The target was an anti-sigma factor antagonist from Chromatiaceae: MILEHHQQQGVDIVHLPARLVMANSAQAREELKQIIVSGNGKVVVDLSATNFMDSSGLAVIVVALEVAHNMQGDLYLTRMSNTIRALFELTRLHTVFQIFDDPASAIEAYQ

The starting binder was an antibody Fv: VH: QVQLVQSGAEVKKPGASVKVSCKAFGYTFTDYYIHWVRQAPGQGLEWVGWIDPEDGATNYAQKFQGRVTMTRDTSISTAYMELSRLRSDDTAVYYCARNIFFDEDEDIWGQGTMVTVSS VL: DIQMTQSPSSVSASVGDRVTIACRASESIYIFLNWYQQRPGKAPQLLIYAATILHSGVPSRFSGSGSGTDFTLTINSLQPEDFATYYCQQEFTDPLTFGGGTKLEIK

Here is the predicted structure of the unmutated complex.
């Protein structure tokens, strides 16, 4: 398991690893999919530990959003560093996700 | 100036090995993957694999698994690709490239190294 | 492995023409598609990433569209320097795979 996961107030909180890259993206994609489909489609991805992503890492997040949407849910992002935020902006993915400064705000938005 | 400079052309016999070098200039070598891509004469591009210079982790295309070894020397900012048990269909230009994924600043490829395998 | 199929394999065109090149993935790669230009005797150069976003310094006559499995590179008002071979490449999952190439030749 490379993802840390817990539930809070009916929301699945998933912490990404320090590096989300080609080497671990297949495992991360499968783990995140299983977390989402086992829940109710209310997902928050916490990137506070993440300091590096490549295209494979971005793909994990994009696929996960589609999985959550297929369950009539959503996937919010929280606690991105400036470096990680820049990667989302380069691909314009920042316009596709709701982004929160902290997990509590993201959880409250589901309520 | 950011660039990748590769070692010179090689002529080898079938069964031999070749080791191509790729020296990085003008950026922090360990921050980016190095990809190796080859192109047989008159043919398209074929991905060989990548190396993460920070920890030496690698991933190879299945057809090269067992014959290719990618290494690096961070003290001289140089990546290496060694291909063993060469055969005539390994004749190609071999490129190293820093950034096959999203990067606003630079898509940097080495100049290519021609490897010719003939009896 | 994700197969990338380009068409046409070659196209003849004149300076000033509009050209489109198609690329199809064997399964969804979402937006994770790159386009490269390769001039004779040179290394490939990135034109477009994330299917639609022009790489720094690429002229606006180049554009990319599509998502999922079907992608298009369009070159408006061809210039002499655009006669080259063009490759699509998926960056969604290992192994990274390229299309077979489209050679753009002067008519």

All structures here were computed, and the binding outcomes are predictions from those models, not measurements. Binder residues are marked HC or LC, for heavy or light chain, and numbered sequentially along each chain. Unmarked residues belong to the target.

Let's begin with the site. On one side, Met22 and Ala23 offered a loop to the heavy chain's aromatic rings. In the middle, a helix running from Ser55 to Glu66 faced mainly the light chain, with Arg29 nearby. On the other side lay a largely hydrophobic patch of Leu87, Leu90, Thr91 and Leu93. Each step was compared with the best design so far, which I'll call the reference.

## Step 1: Three aromatics

The binder with HC Tyr33→Phe + HC Phe102→Leu + LC Phe92→Ala was predicted to be a far weaker hit than the start. HC Phe33 kept Met22 and added Val21, but HC Leu102 gave up packing against Ser55, Leu58 and Thr91. LC Ala92 made only a backbone hydrogen bond to Arg29, where the ring had covered Arg29, Ala59 and Val63. Lost packing was the likely cost.

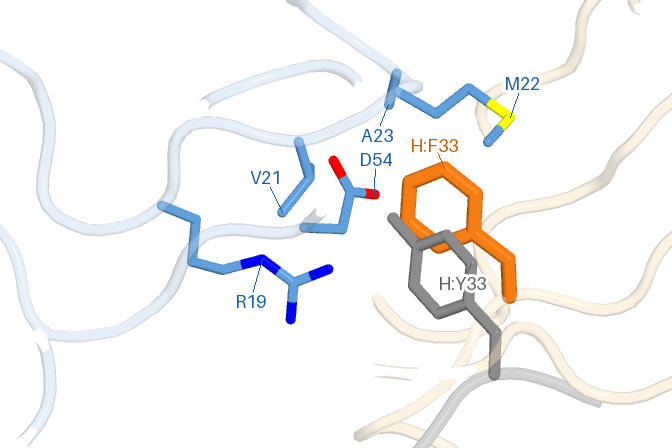
HC Tyr33→Phe beside Val21, Met22 and Ala23, with the old side chain gray, the new one orange and target residues blue. Throughout, dashed lines are the polar contacts of just the one model drawn; the text counts only contacts that most of the models share.

## Step 2: Leucine opposite Ser55

The HC Ala57→Val + HC Glu104→Asp + LC Glu91→Leu variant engaged the target less strongly than the reference in the model. Neither heavy-chain position had much contact before or after. In CDR-L3, however, LC Glu91 had hydrogen-bonded to Ser55 through both backbone and side chain. Leucine made no lasting contact, suggesting that this serine needed a polar partner.

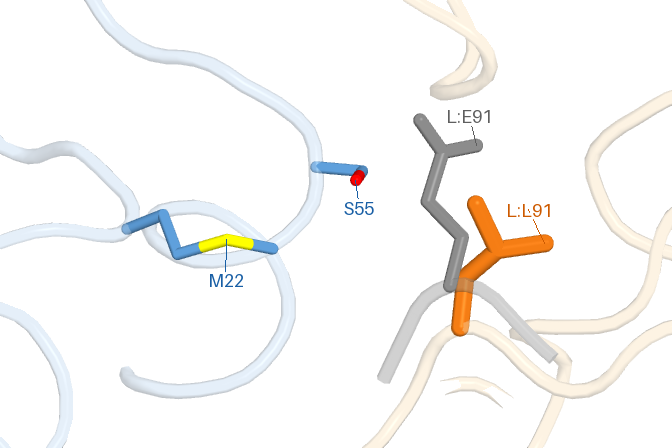
LC Glu91→Leu near Met22 and Ser55.

## Step 3: A hydroxyl and a methylene

In silico, HC Tyr33→Phe + LC Glu91→Asp raised affinity. Without its hydroxyl, the CDR-H1 ring lay against Ala23 as well as Met22, both nonpolar neighbors. The shorter acid retained both hydrogen bonds to Ser55. Either edit might have improved the fit, and both went into the new reference.

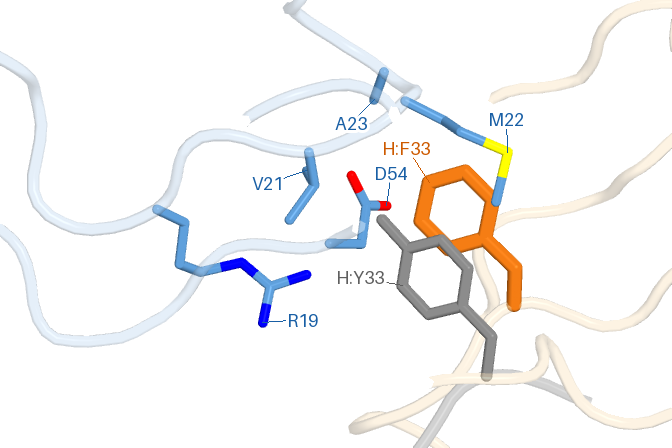
HC Tyr33→Phe alongside Val21, Met22 and Ala23.

## Step 4: Rings along the central helix

For HC Phe101→Tyr + LC Tyr30→His + LC Phe92→Leu, predicted affinity declined from the reference. HC Tyr101 added Phe52 to its Asp54 contact. But LC His30, in CDR-L1, kept only Val62, losing Val63 and the hydrogen bond to Glu66, while LC Leu92 lost the ring's packing. The smaller side chains probably left the helix poorly covered.

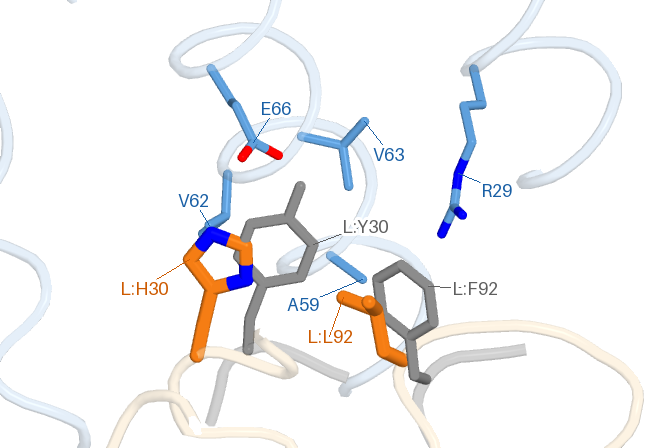
LC Phe92→Leu + LC Tyr30→His with Arg29, Ala59, Val62, Val63 and Glu66.

## Step 5: Lysine in CDR-H3

The complex with HC Phe101→Lys + LC Thr52→Val + LC Phe92→Tyr was predicted to be far less tight than the reference. HC Phe101 had rested on Asp54, so you might have imagined lysine forming a salt bridge there. No reliable pose emerged, though, so the contacts couldn't explain the result.

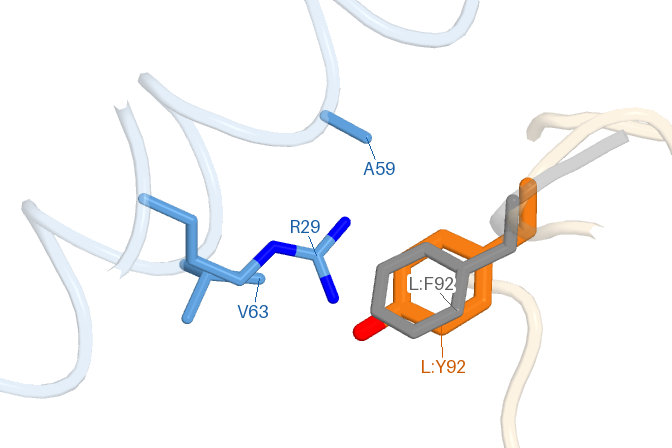
LC Phe92→Tyr with Arg29, Ala59 and Val63.

## Step 6: A branched chain and a longer acid

As for HC Phe102→Ile + LC Asp94→Glu, the modelled binder ended up binding about as well as before. Isoleucine kept Ser55, Leu87 and Thr91 but released Leu58, and glutamate packed against Met22, which aspartate had only grazed. A ring at HC 102 seemed dispensable, but the reference stayed unchanged.

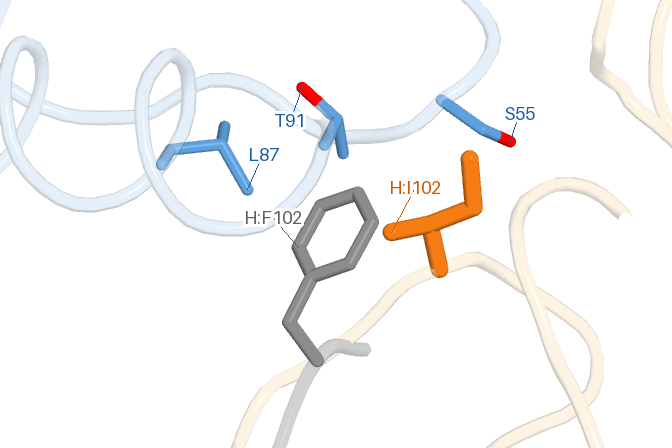
HC Phe102→Ile near Ser55, Leu87 and Thr91, with the old binder overlaid on the new pose.

## Step 7: A tyrosine and two acid positions

The binder with HC Phe101→Tyr + HC Glu106→Ser + LC Asp94→Glu was a stronger predicted hit and became the reference. Its edited residues offered little explanation: HC Tyr101 still lay on Asp54, HC 106 still lacked steady contact, and LC Glu94 merely brushed Met22. Elsewhere, HC Phe102 gained Asp54, and LC Ile53 gained Leu90 and Thr91, so the interface may have settled differently.

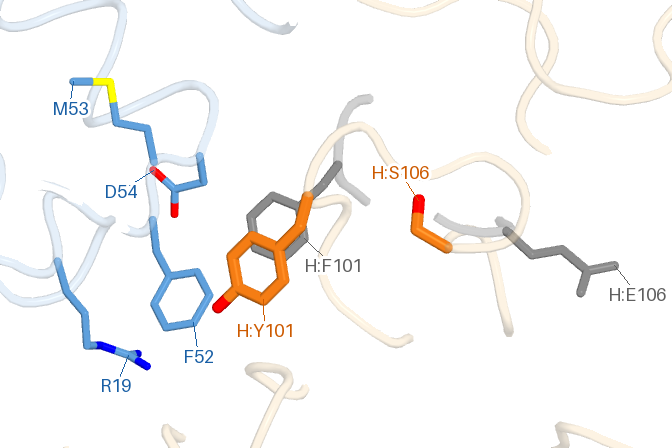
HC Phe101→Tyr + HC Glu106→Ser with Arg19, Phe52, Met53 and Asp54.

## Step 8: Redistributing bulk

The HC Trp50→Val + LC Asp91→His + LC Phe92→Trp variant was predicted to engage the target far less strongly than the reference. The old residues had held Met22 and Ala23, Ser55, and the surface around Ala59, respectively. Shrinking one while enlarging the others could have spoiled the fit, but the pose was too uncertain to tell.

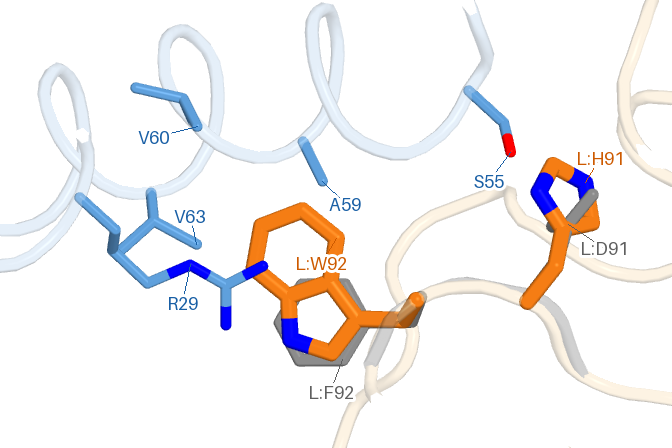
LC Phe92→Trp + LC Asp91→His near Arg29, Ser55, Ala59 and Val63, overlaid on the earlier design's pose.

## Step 9: Three conservative swaps

In silico, HC Ile100→Leu + LC Tyr30→Phe + LC Asp91→Glu sharply lowered affinity. LC Phe30 preserved the packing but had no hydroxyl to bond with Glu66. LC Glu91 kept its side-chain bond to Ser55 and lost the backbone one. HC Leu100 lost a faint touch on Asp54, and nearby HC Phe102 released Asp54 and Leu87. These small losses plausibly added up.

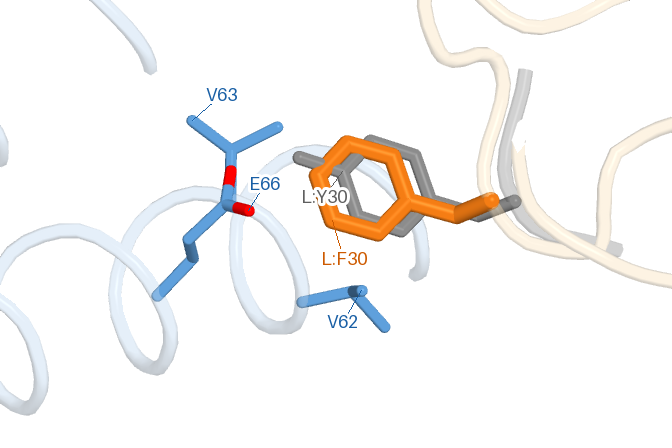
LC Tyr30→Phe facing Val62, Val63 and Glu66.

## Step 10: Two rings and a threonine

With HC His35→Val + LC Phe32→Ser + LC Thr93→Asp, computed affinity fell below the reference. LC Ser32 hydrogen-bonded to Ser55, and LC Asp93 formed a salt bridge with Arg29. However, LC Phe32 had spanned Ser55, Leu58, Ala59 and Val62, and HC His35 had pressed against Met22, which valine didn't hold. The new polar bonds apparently couldn't repay that packing.

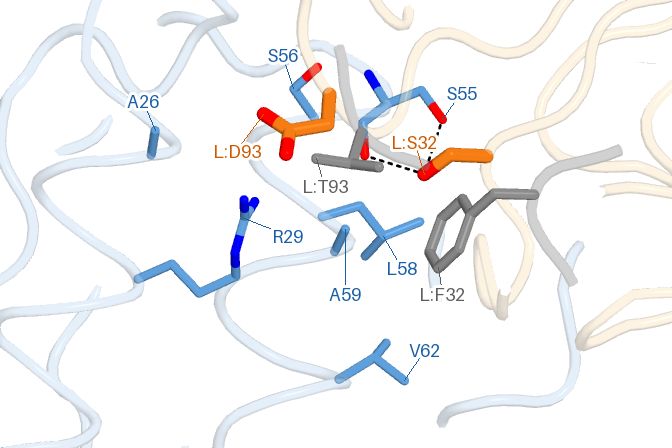
LC Phe32→Ser + LC Thr93→Asp with Arg29, Ser55, Leu58, Ala59 and Val62.

## Step 11: Two leucines and an aspartate

The modelled complex with HC Phe102→Leu + LC Ile53→Leu + LC Glu94→Asp was about as tight as the reference, which stayed in place. HC Leu102 retained Ser55, Leu58 and Leu87 while losing Asp54. LC Leu53 kept Leu90 but not Thr91, and LC Asp94 lost a slight contact with Met22. These positions appeared forgiving.

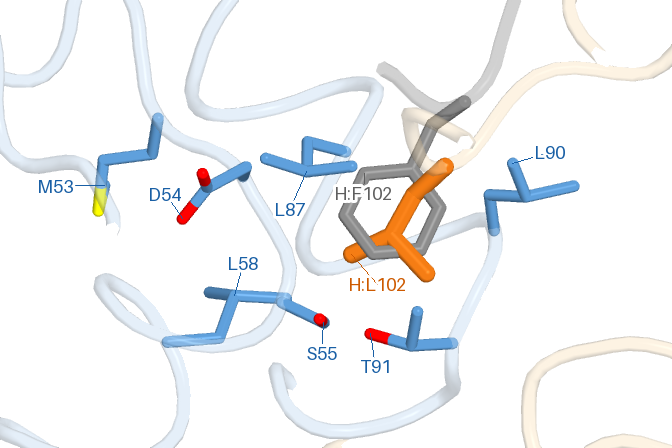
HC Phe102→Leu among Asp54, Ser55, Leu58 and Leu87.

## Step 12: Beta-branched side chains

As for HC Ile100→Val + HC Phe102→Ile + LC Pro95→Thr, the binder ended up with better predicted binding and became the reference. HC Ile102 kept Leu87 and traded Asp54, Ser55 and Leu58 for Leu90 and Thr91, a natural setting for an aliphatic side chain. Neither other new residue held the target steadily, though LC Asp91 gained packing on Ser55. Isoleucine had brought no clear gain in step 6, so its companions may have helped by reshaping the loops.

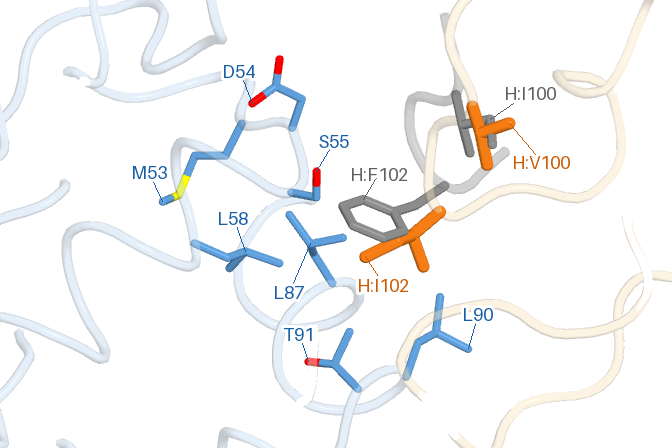
HC Phe102→Ile + HC Ile100→Val with Asp54, Ser55, Leu87, Leu90 and Thr91.

## Step 13: Threonine opposite Ser55

The binder with LC Ile53→Leu + LC Asp91→Thr was predicted to be a comparable hit and wasn't carried forward. LC Leu53, in CDR-L2, exchanged the target's Thr91 for Leu90. LC Thr91 kept both hydrogen bonds to Ser55, suggesting that bonding mattered more there than negative charge.

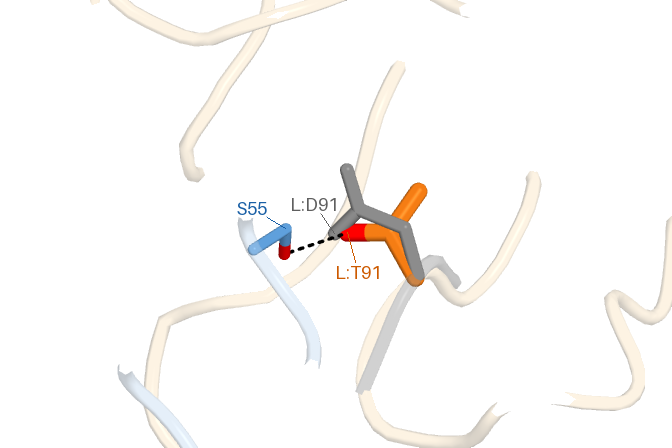
LC Asp91→Thr beside Ser55.

## Step 14: Around Met22

The HC Trp50→Met + LC Asp91→Thr + LC Glu94→Leu variant was expected to engage the target far less strongly than the reference. It couldn't be placed reliably. Since threonine had just been tolerated, suspicion fell on replacing HC Trp50 and LC Glu94, both of which had packed against Met22.

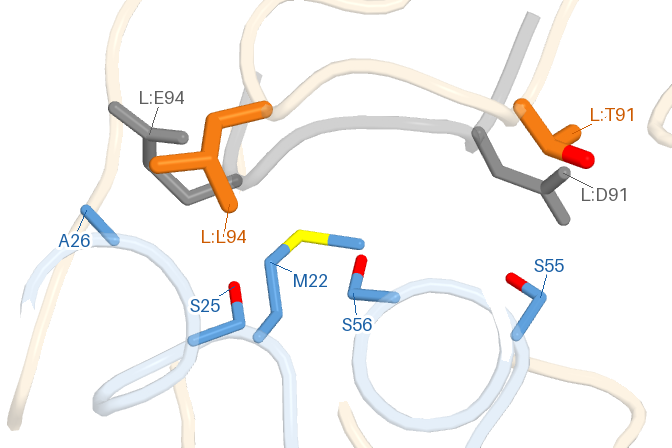
LC Glu94→Leu + LC Asp91→Thr with Met22, Ser25 and Ser55.

## Step 15: Arginine in CDR-H3

In silico, HC Tyr101→Arg + LC Phe32→Leu + LC Glu94→Ile greatly lowered affinity. The old residues had covered Phe52 and Asp54, the central helix, and Met22, respectively. Removing two rings was a plausible cause, but without a dependable pose the explanation stayed open.

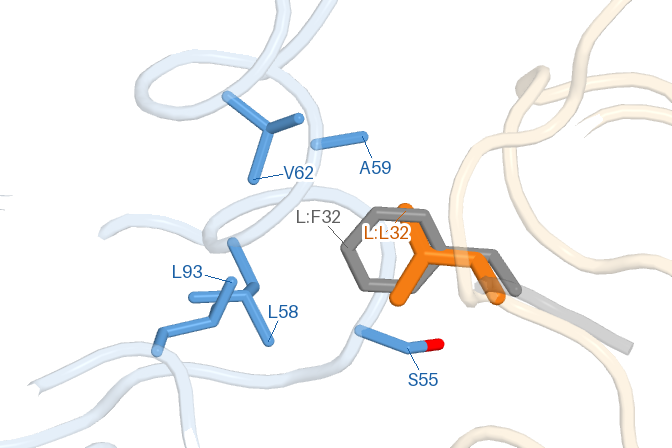
LC Phe32→Leu with Ser55, Leu58, Ala59, Val62 and Leu93.

## What the predictions favored

The best design came from step 12, with a confidently modelled interface and far better predicted binding than the start: VH: QVQLVQSGAEVKKPGASVKVSCKAFGYTFTDYFIHWVRQAPGQGLEWVGWIDPEDGATNYAQKFQGRVTMTRDTSISTAYMELSRLRSDDTAVYYCARNVYIDEDSDIWGQGTMVTVSS VL: DIQMTQSPSSVSASVGDRVTIACRASESIYIFLNWYQQRPGKAPQLLIYAATILHSGVPSRFSGSGSGTDFTLTINSLQPEDFATYYCQQDFTETLTFGGGTKLEIK

It carried HC Tyr33→Phe + HC Ile100→Val + HC Phe101→Tyr + HC Phe102→Ile + HC Glu106→Ser + LC Glu91→Asp + LC Asp94→Glu + LC Pro95→Thr.

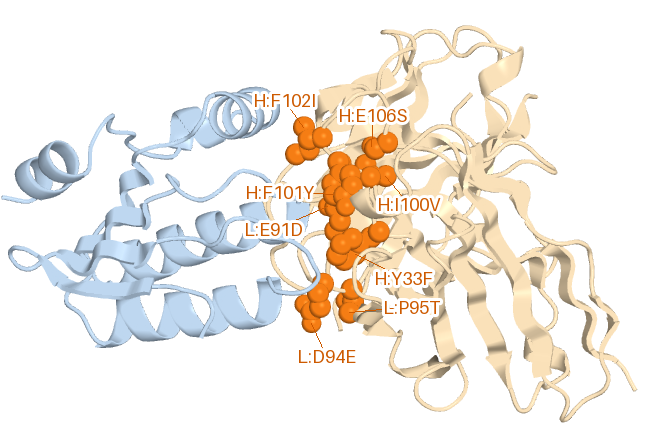
The final complex, with the target pale blue, the binder pale orange and side chains that differ from the start as orange spheres.

So what did this target want? The edits came in groups, so each preference is an inference. The predictions favored rings around Met22, from HC Phe33, HC His35 and HC Trp50, with LC Glu94 alongside. Along the central helix they favored phenylalanines at LC 32 and LC 92, and LC Tyr30 with its hydroxyl on Glu66. Ser55 was best served by a short hydrogen-bonding partner at LC 91, aspartate or threonine. CDR-H3 did best with an aromatic at HC 101 against Phe52 and Asp54, and a hydrophobic residue at HC 102 near Leu87.

The predictions argued against positive charge at HC 101, leucine or histidine at LC 91, and trading ring packing for polar bonds. Above all, they favored keeping HC Trp50, LC Tyr30, LC Phe32 and LC Phe92, since every variant that replaced one of them fared worse.